Designing a minibinder for a Streptomyces peptidase C39-like protein

The surface that the binder covers centres on short strands of the target, where alanine, valine and threonine form a low, largely nonpolar patch. An acidic turn joins these strands, and nearby lie a loop isoleucine, a helix bearing arginine and proline, and a glycine-rich loop. The target is a peptidase C39-like domain-containing protein from Streptomyces, and the sequence used may be just one domain of it.

Target sequence: MSDRSTLQQVPYYSQWESPDLVPEFIAGTRSVRDDPLWQKSGAADPDEYAFWADRTCGIACLRMALDYFGEQVPPVMPLVTDLCEAGAYVRADDTVAGLIYRPFAAYVTRRWSAITATVHTDLEETQIADALHAGSLVVISVHKTIRTLAPHPASKGGHLVLAVGADKTALRINRVPWADLPRFYARRGIVLSHTEEPVR

The starting binder is a helical miniprotein of 79 residues: MGYESTDMSPENIRQAIEILLFLKREGKDVKKYDRKDFYKVAKDLFGVEDEKELYSIFAIYLMAVKVGATTPEEFKRNI

All structures and outcomes here are computed, so each verdict rests on how a predicted complex scores and none on an experiment. Each mutant is made from, and compared with, the parent sequence, meaning the best design up to that point. Edits are always to the binder.

1. Problem: What happens with R35K/L62F, which swaps one positive residue for another in helix 2 and puts an aromatic ring in helix 3? Solution: The pair is predicted to be harmful and is dropped. In the parent sequence, binder R35 forms a salt bridge with target D94, while binder L62 rests against target A92, T95 and A97. The mutant cannot be placed reliably on the target, so its contacts are unknown. A disturbed salt bridge or an oversized ring could be responsible, but the two edits cannot be judged separately.

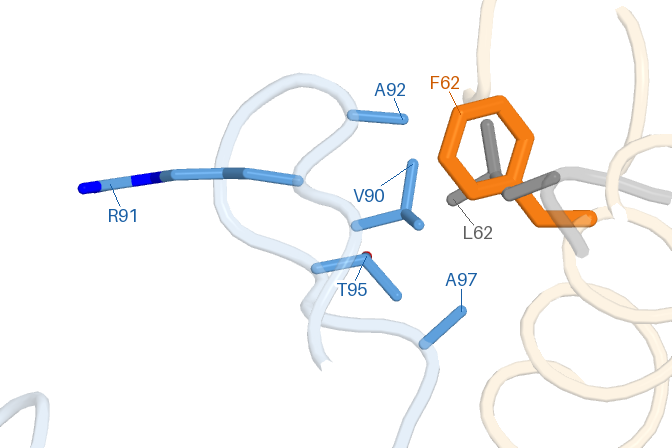
The L62F edit beside target V90, R91, A92, T95 and A97, with the old side chain in gray, the new one in orange and target residues in blue. These views use one predicted model apiece and draw its polar contacts as dashes; a bond that most other predictions lack is treated as absent in the text.

2. Problem: Does it matter if E4D shortens an acidic side chain in the binder's N-terminal loop? Solution: The mutant scores above the parent sequence and replaces it. Binder E4 forms a salt bridge with target R55. D4 instead lies against target H159 and hydrogen-bonds to it, while its backbone bonds to that of target D54. The binder also shifts: its Y55 gains a hydrogen bond to target R55, and its I79 loses a backbone bond with target R102. The shorter side chain may let the loop settle closer to the target.

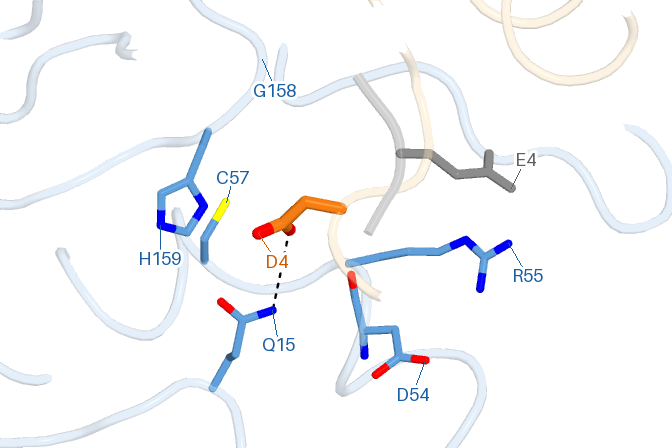
The E4D edit with target Q15, D54, R55, C57, G158 and H159.

3. Problem: How does R77K, which keeps a positive charge in helix 4, fare? Solution: It is predicted to be harmless but brings no gain, so R77 stays. The arginine only grazes target T121, whereas the lysine hydrogen-bonds through its backbone to target R102. An added hydrogen bond evidently need not improve the interface as a whole.

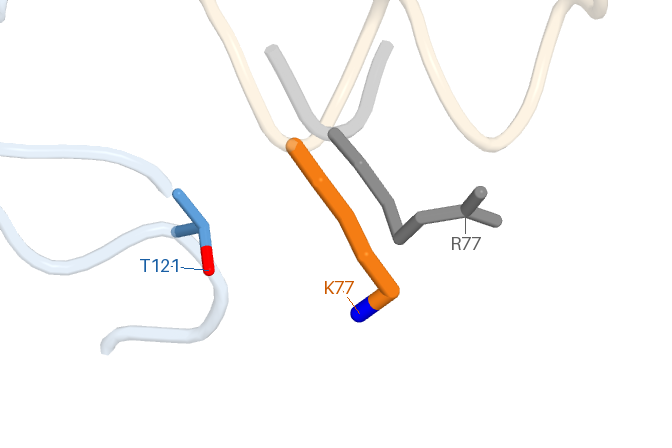
The R77K edit near target T121.

4. Problem: What follows when L62S puts a small polar residue in helix 3? Solution: This mutant scores far below the parent sequence and is set aside. Binder L62 covers target A92, T95 and A97, and with serine there is no dependable model of the complex. The methyl groups of those target residues probably need a nonpolar partner with enough reach to shield them from water.

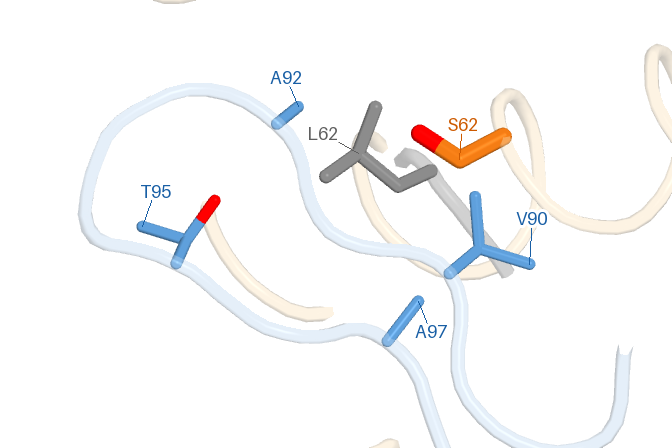
The L62S edit with target V90, A92, T95 and A97.

5. Problem: What is the effect of D34M/K66G, which removes a negative charge from a loop and a positive one from helix 3? Solution: Together the edits are predicted to be helpful, and both are carried forward. Binder D34 has no lasting contact in the parent sequence, but M34 leans on target D93. Binder K66 lies against target G87, V90 and I100, whereas G66 just brushes target A86, G87 and V90. The binder repositions, its Y3 gives up several contacts, and its M1 settles on target T95 and A97, pairing backbones with target V96. Removing an acid near the acidic turn may help, as may making room at helix 3, but neither edit is tested alone.

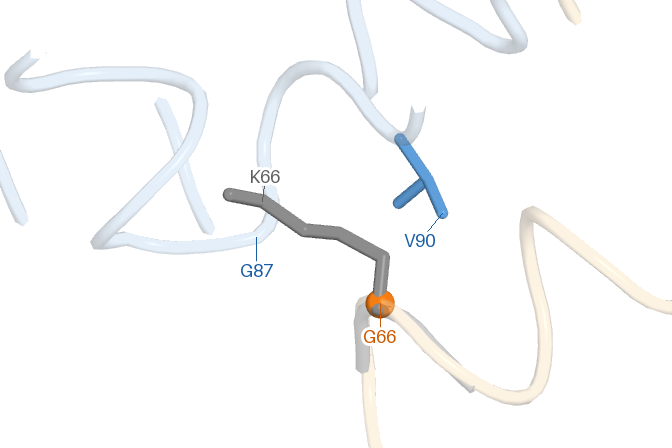
The K66G edit by target G87 and V90, with the old binder laid onto the new pose.

6. Problem: What does R77K in helix 4 do in this new parent sequence? Solution: Here the lysine version scores above the arginine version and is kept. Both residues make the same backbone hydrogen bond to target R102, so the contacts do not explain the gain. Comparison with mutant 3 suggests that an edit's effect can depend on the rest of the binder.

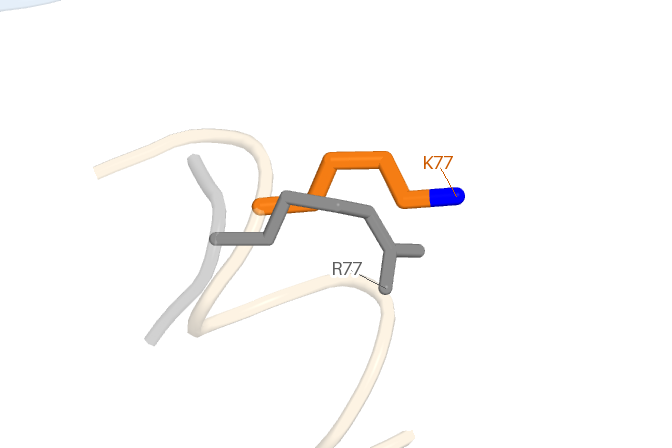
The R77K edit, with no target residue close enough to be drawn.

7. Problem: How does the design respond to L62A, a smaller but still nonpolar residue in helix 3? Solution: The edit is predicted to be very harmful, and leucine remains. Binder L62 now sits on target V90, A92 and A97, which alanine scarcely reaches. Binder R35 and F58 pick up contacts, but binder M1 loses its backbone bond to target V96 and its contact with target A97. Taken with the serine result, this suggests that position 62 needs leucine's bulk as well as its nonpolar character.

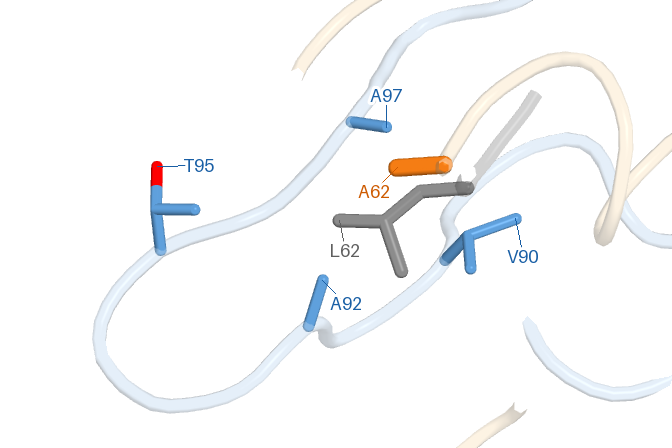
The L62A edit with target V90, A92, T95 and A97.

8. Problem: What comes of adding another acid to the N-terminal loop with S5D? Solution: Scoring above the parent sequence, this mutant takes its place. Neither serine nor aspartate holds a steady contact with the target, and binder I79 loses a backbone hydrogen bond with target Y101. The contacts offer no explanation, though an effect on the loop's shape or charge is possible.

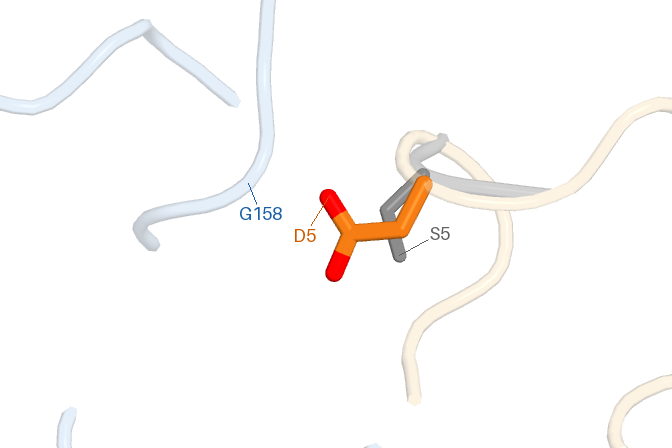
The S5D edit near target G158.

9. Problem: What if G66N gives this helix 3 position a modest polar side chain? Solution: The result scores far below the parent sequence, so glycine is retained. Where G66 hardly meets the target, N66 hydrogen-bonds to the backbone of target G87 and presses on target V90 and I100. The binder shifts, however, and despite other new contacts its M1 loses target T95 and the backbone bonds to target V96 and G98. The local gains seem to come at the expense of seating the N-terminus.

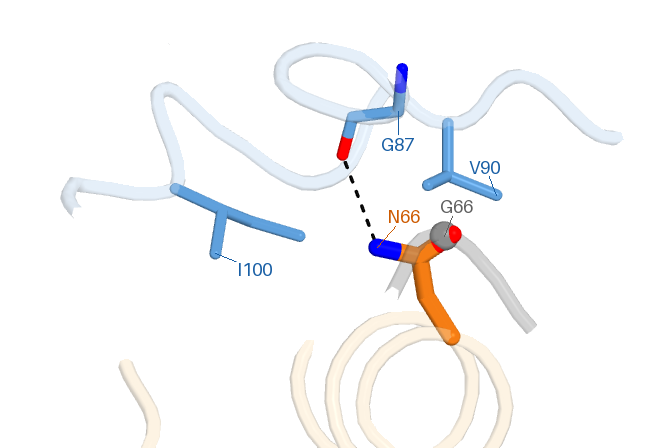
The G66N edit with target G87, V90 and I100.

10. Problem: How does a large aromatic residue at the same place, G66W, compare with glycine? Solution: Tryptophan is predicted to be strongly harmful and is discarded. Binder G66 skims target A86, G87 and V90, while the mutant yields no trustworthy bound arrangement. Since both a polar and an aromatic replacement do badly, lack of room is a plausible cause.

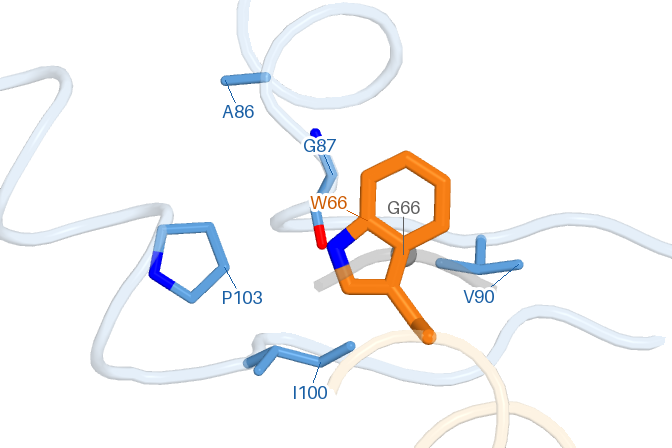
The G66W edit with target A86, G87, V90, I100 and P103.

11. Problem: One step along helix 3, what does V67Y do? Solution: It scores far below the parent sequence, which keeps its valine. Binder V67 rests against the ring of target P103, a compact nonpolar pairing. The mutant's position on the target is too uncertain to read contacts from, but tyrosine may simply be too long for this spot.

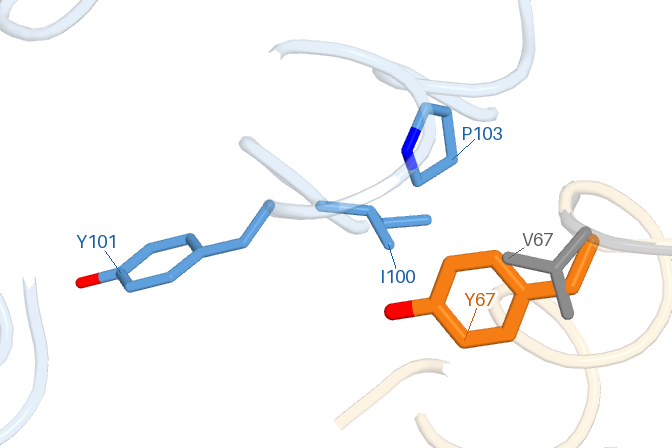
The V67Y edit by target I100, Y101 and P103, with the mutant laid onto the earlier design's pose.

12. Problem: What happens when M34P replaces a flexible loop residue with a rigid one? Solution: The mutant scores about level with the parent sequence, and M34 stays. Methionine lies against target D93, which proline only brushes, and binder I79 regains its backbone bond with target Y101. Methionine's contact therefore seems dispensable. Both residues are uncharged, which may be what matters beside an acidic turn.

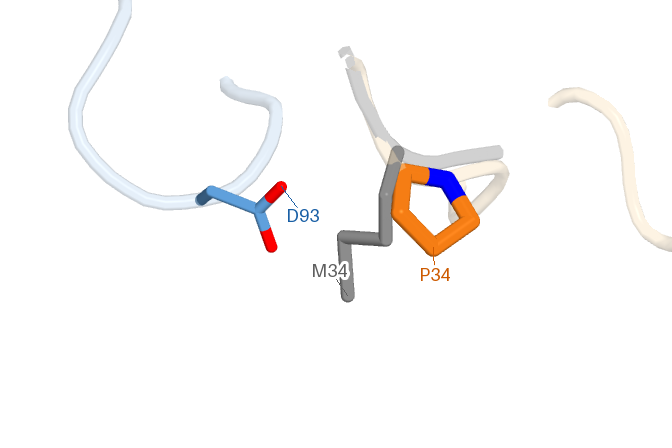
The M34P edit near target D93.

13. Problem: How does M63I/K77Q fare, with a branched side chain in helix 3 and a neutral one in helix 4? Solution: The combination is predicted to be very harmful, and neither edit is kept. Binder M63 contacts target I100, and I63 touches both that residue and target A97. Binder Q77 preserves lysine's backbone bond to target R102. Elsewhere, binder M1 loses its contact with target T95 and its backbone bond to target G98. Isoleucine might crowd the N-terminus, or the lost charge might matter, but this mutant cannot distinguish the two.

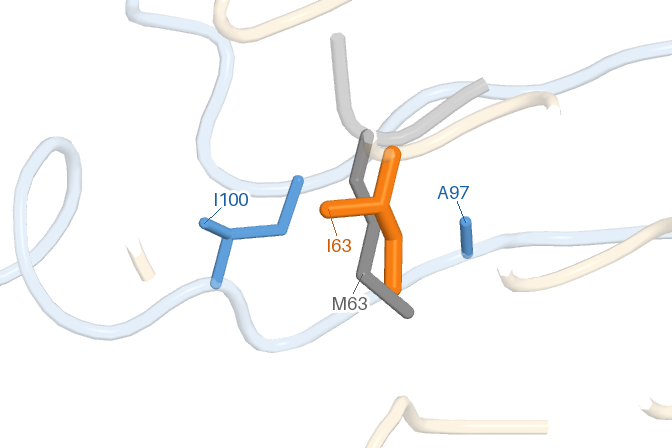
The M63I edit with target A97 and I100.

14. Problem: What results from V65L/I79K, which enlarges a helix 3 residue and puts a charged side chain at the C-terminus? Solution: This pair scores below the parent sequence and is left behind. Binder position 65 only grazes target V90 with either residue. Binder I79 nestles against target I100, whereas K79 makes only glancing contact with target I100 and R102, and binder Y3 moves onto target I100 and Y101. Losing the nonpolar isoleucine pairing is a reasonable explanation, although V65L may contribute.

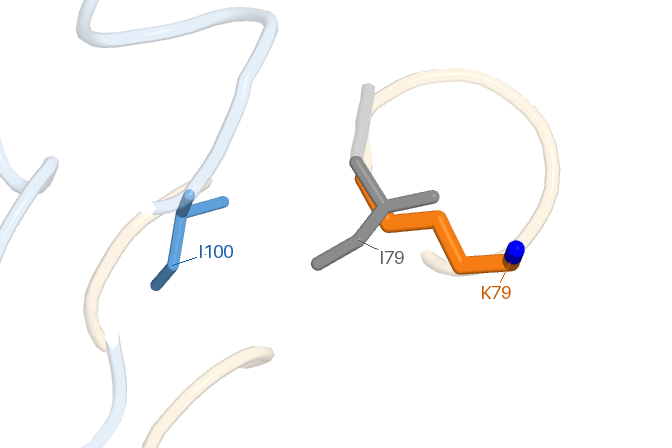
The I79K edit near target I100.

15. Problem: What is the effect of F58Q, which trades an aromatic ring in helix 3 for an amide? Solution: The edit is predicted to be highly harmful, so phenylalanine stays. Binder F58 lies on target T95, and no reliable complex emerges with glutamine. The ring probably helps neighbouring binder L62 cover the strands, and it may also support the binder's own fold.

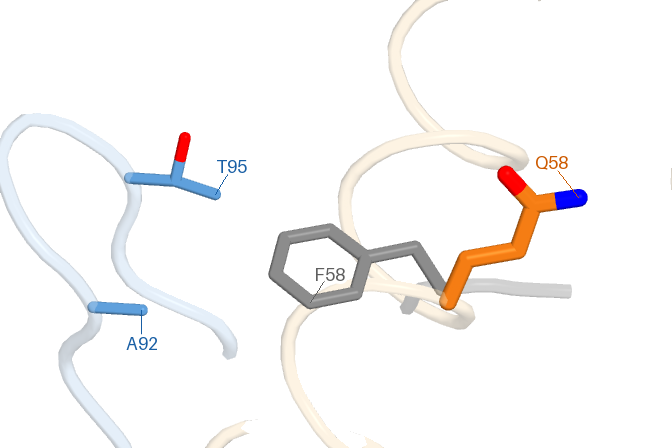
The F58Q edit with target A92 and T95.

16. Problem: How does M1Y, an aromatic residue at the binder's N-terminus, compare with methionine? Solution: It scores far below the parent sequence and is not adopted. Binder M1 fits against target T95 and A97, while its backbone hydrogen-bonds with those of target V96 and G98. Tyrosine keeps only the contact with target T95. A slim, flexible side chain probably lets the backbones line up in a way that a rigid ring prevents.

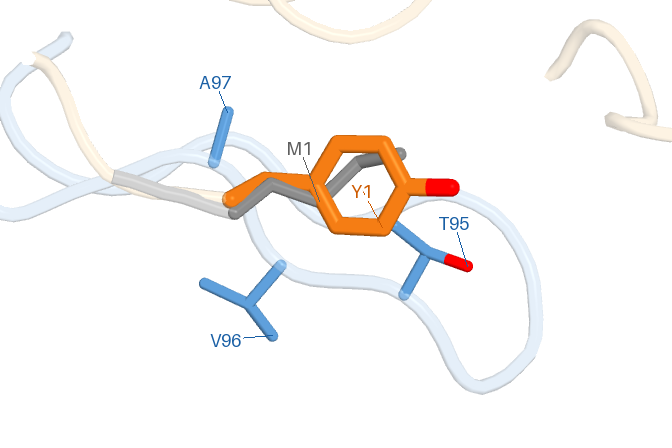
The M1Y edit with target T95, V96 and A97.

The best design overall is mutant 8, which carries E4D/S5D/D34M/K66G/R77K. It scores far above the starting binder, and its interface is predicted with confidence.

Final sequence: MGYDDTDMSPENIRQAIEILLFLKREGKDVKKYMRKDFYKVAKDLFGVEDEKELYSIFAIYLMAVGVGATTPEEFKKNI

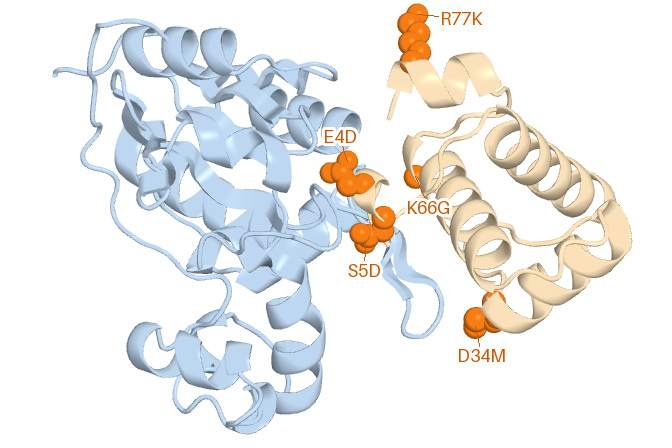
The whole final complex, with the target in pale blue, the binder in pale orange and the side chains that differ from the start as orange spheres.

The predictions favor a binder that lays a closely fitted nonpolar helix across the target's strands and their surroundings. Binder F58 sits on target T95, binder L62 on target V90, A92 and A97, and binder V67 on target P103. These positions appear to want an aromatic ring, a leucine-sized aliphatic group and a compact nonpolar group, respectively, with glycine at binder position 66 leaving clearance. Binder M63 and I79 both cover target I100, though the case for keeping them rests on paired edits.

The predictions also favor a well-seated N-terminal loop. Binder M1 pairs its backbone with target V96 and G98, and the short acid at binder position 4 ends up hydrogen-bonded to target S141 and salt-bridged to target R188. At the edges, the binder does well with aspartate at position 5 and lysine at 77, for reasons the contacts leave open, and with either methionine or proline at 34. The changes to avoid are shrinking binder L62, replacing its F58 with a polar residue, adding bulk at its positions 66 or 67, and any edit that buys a local contact while dislodging its M1.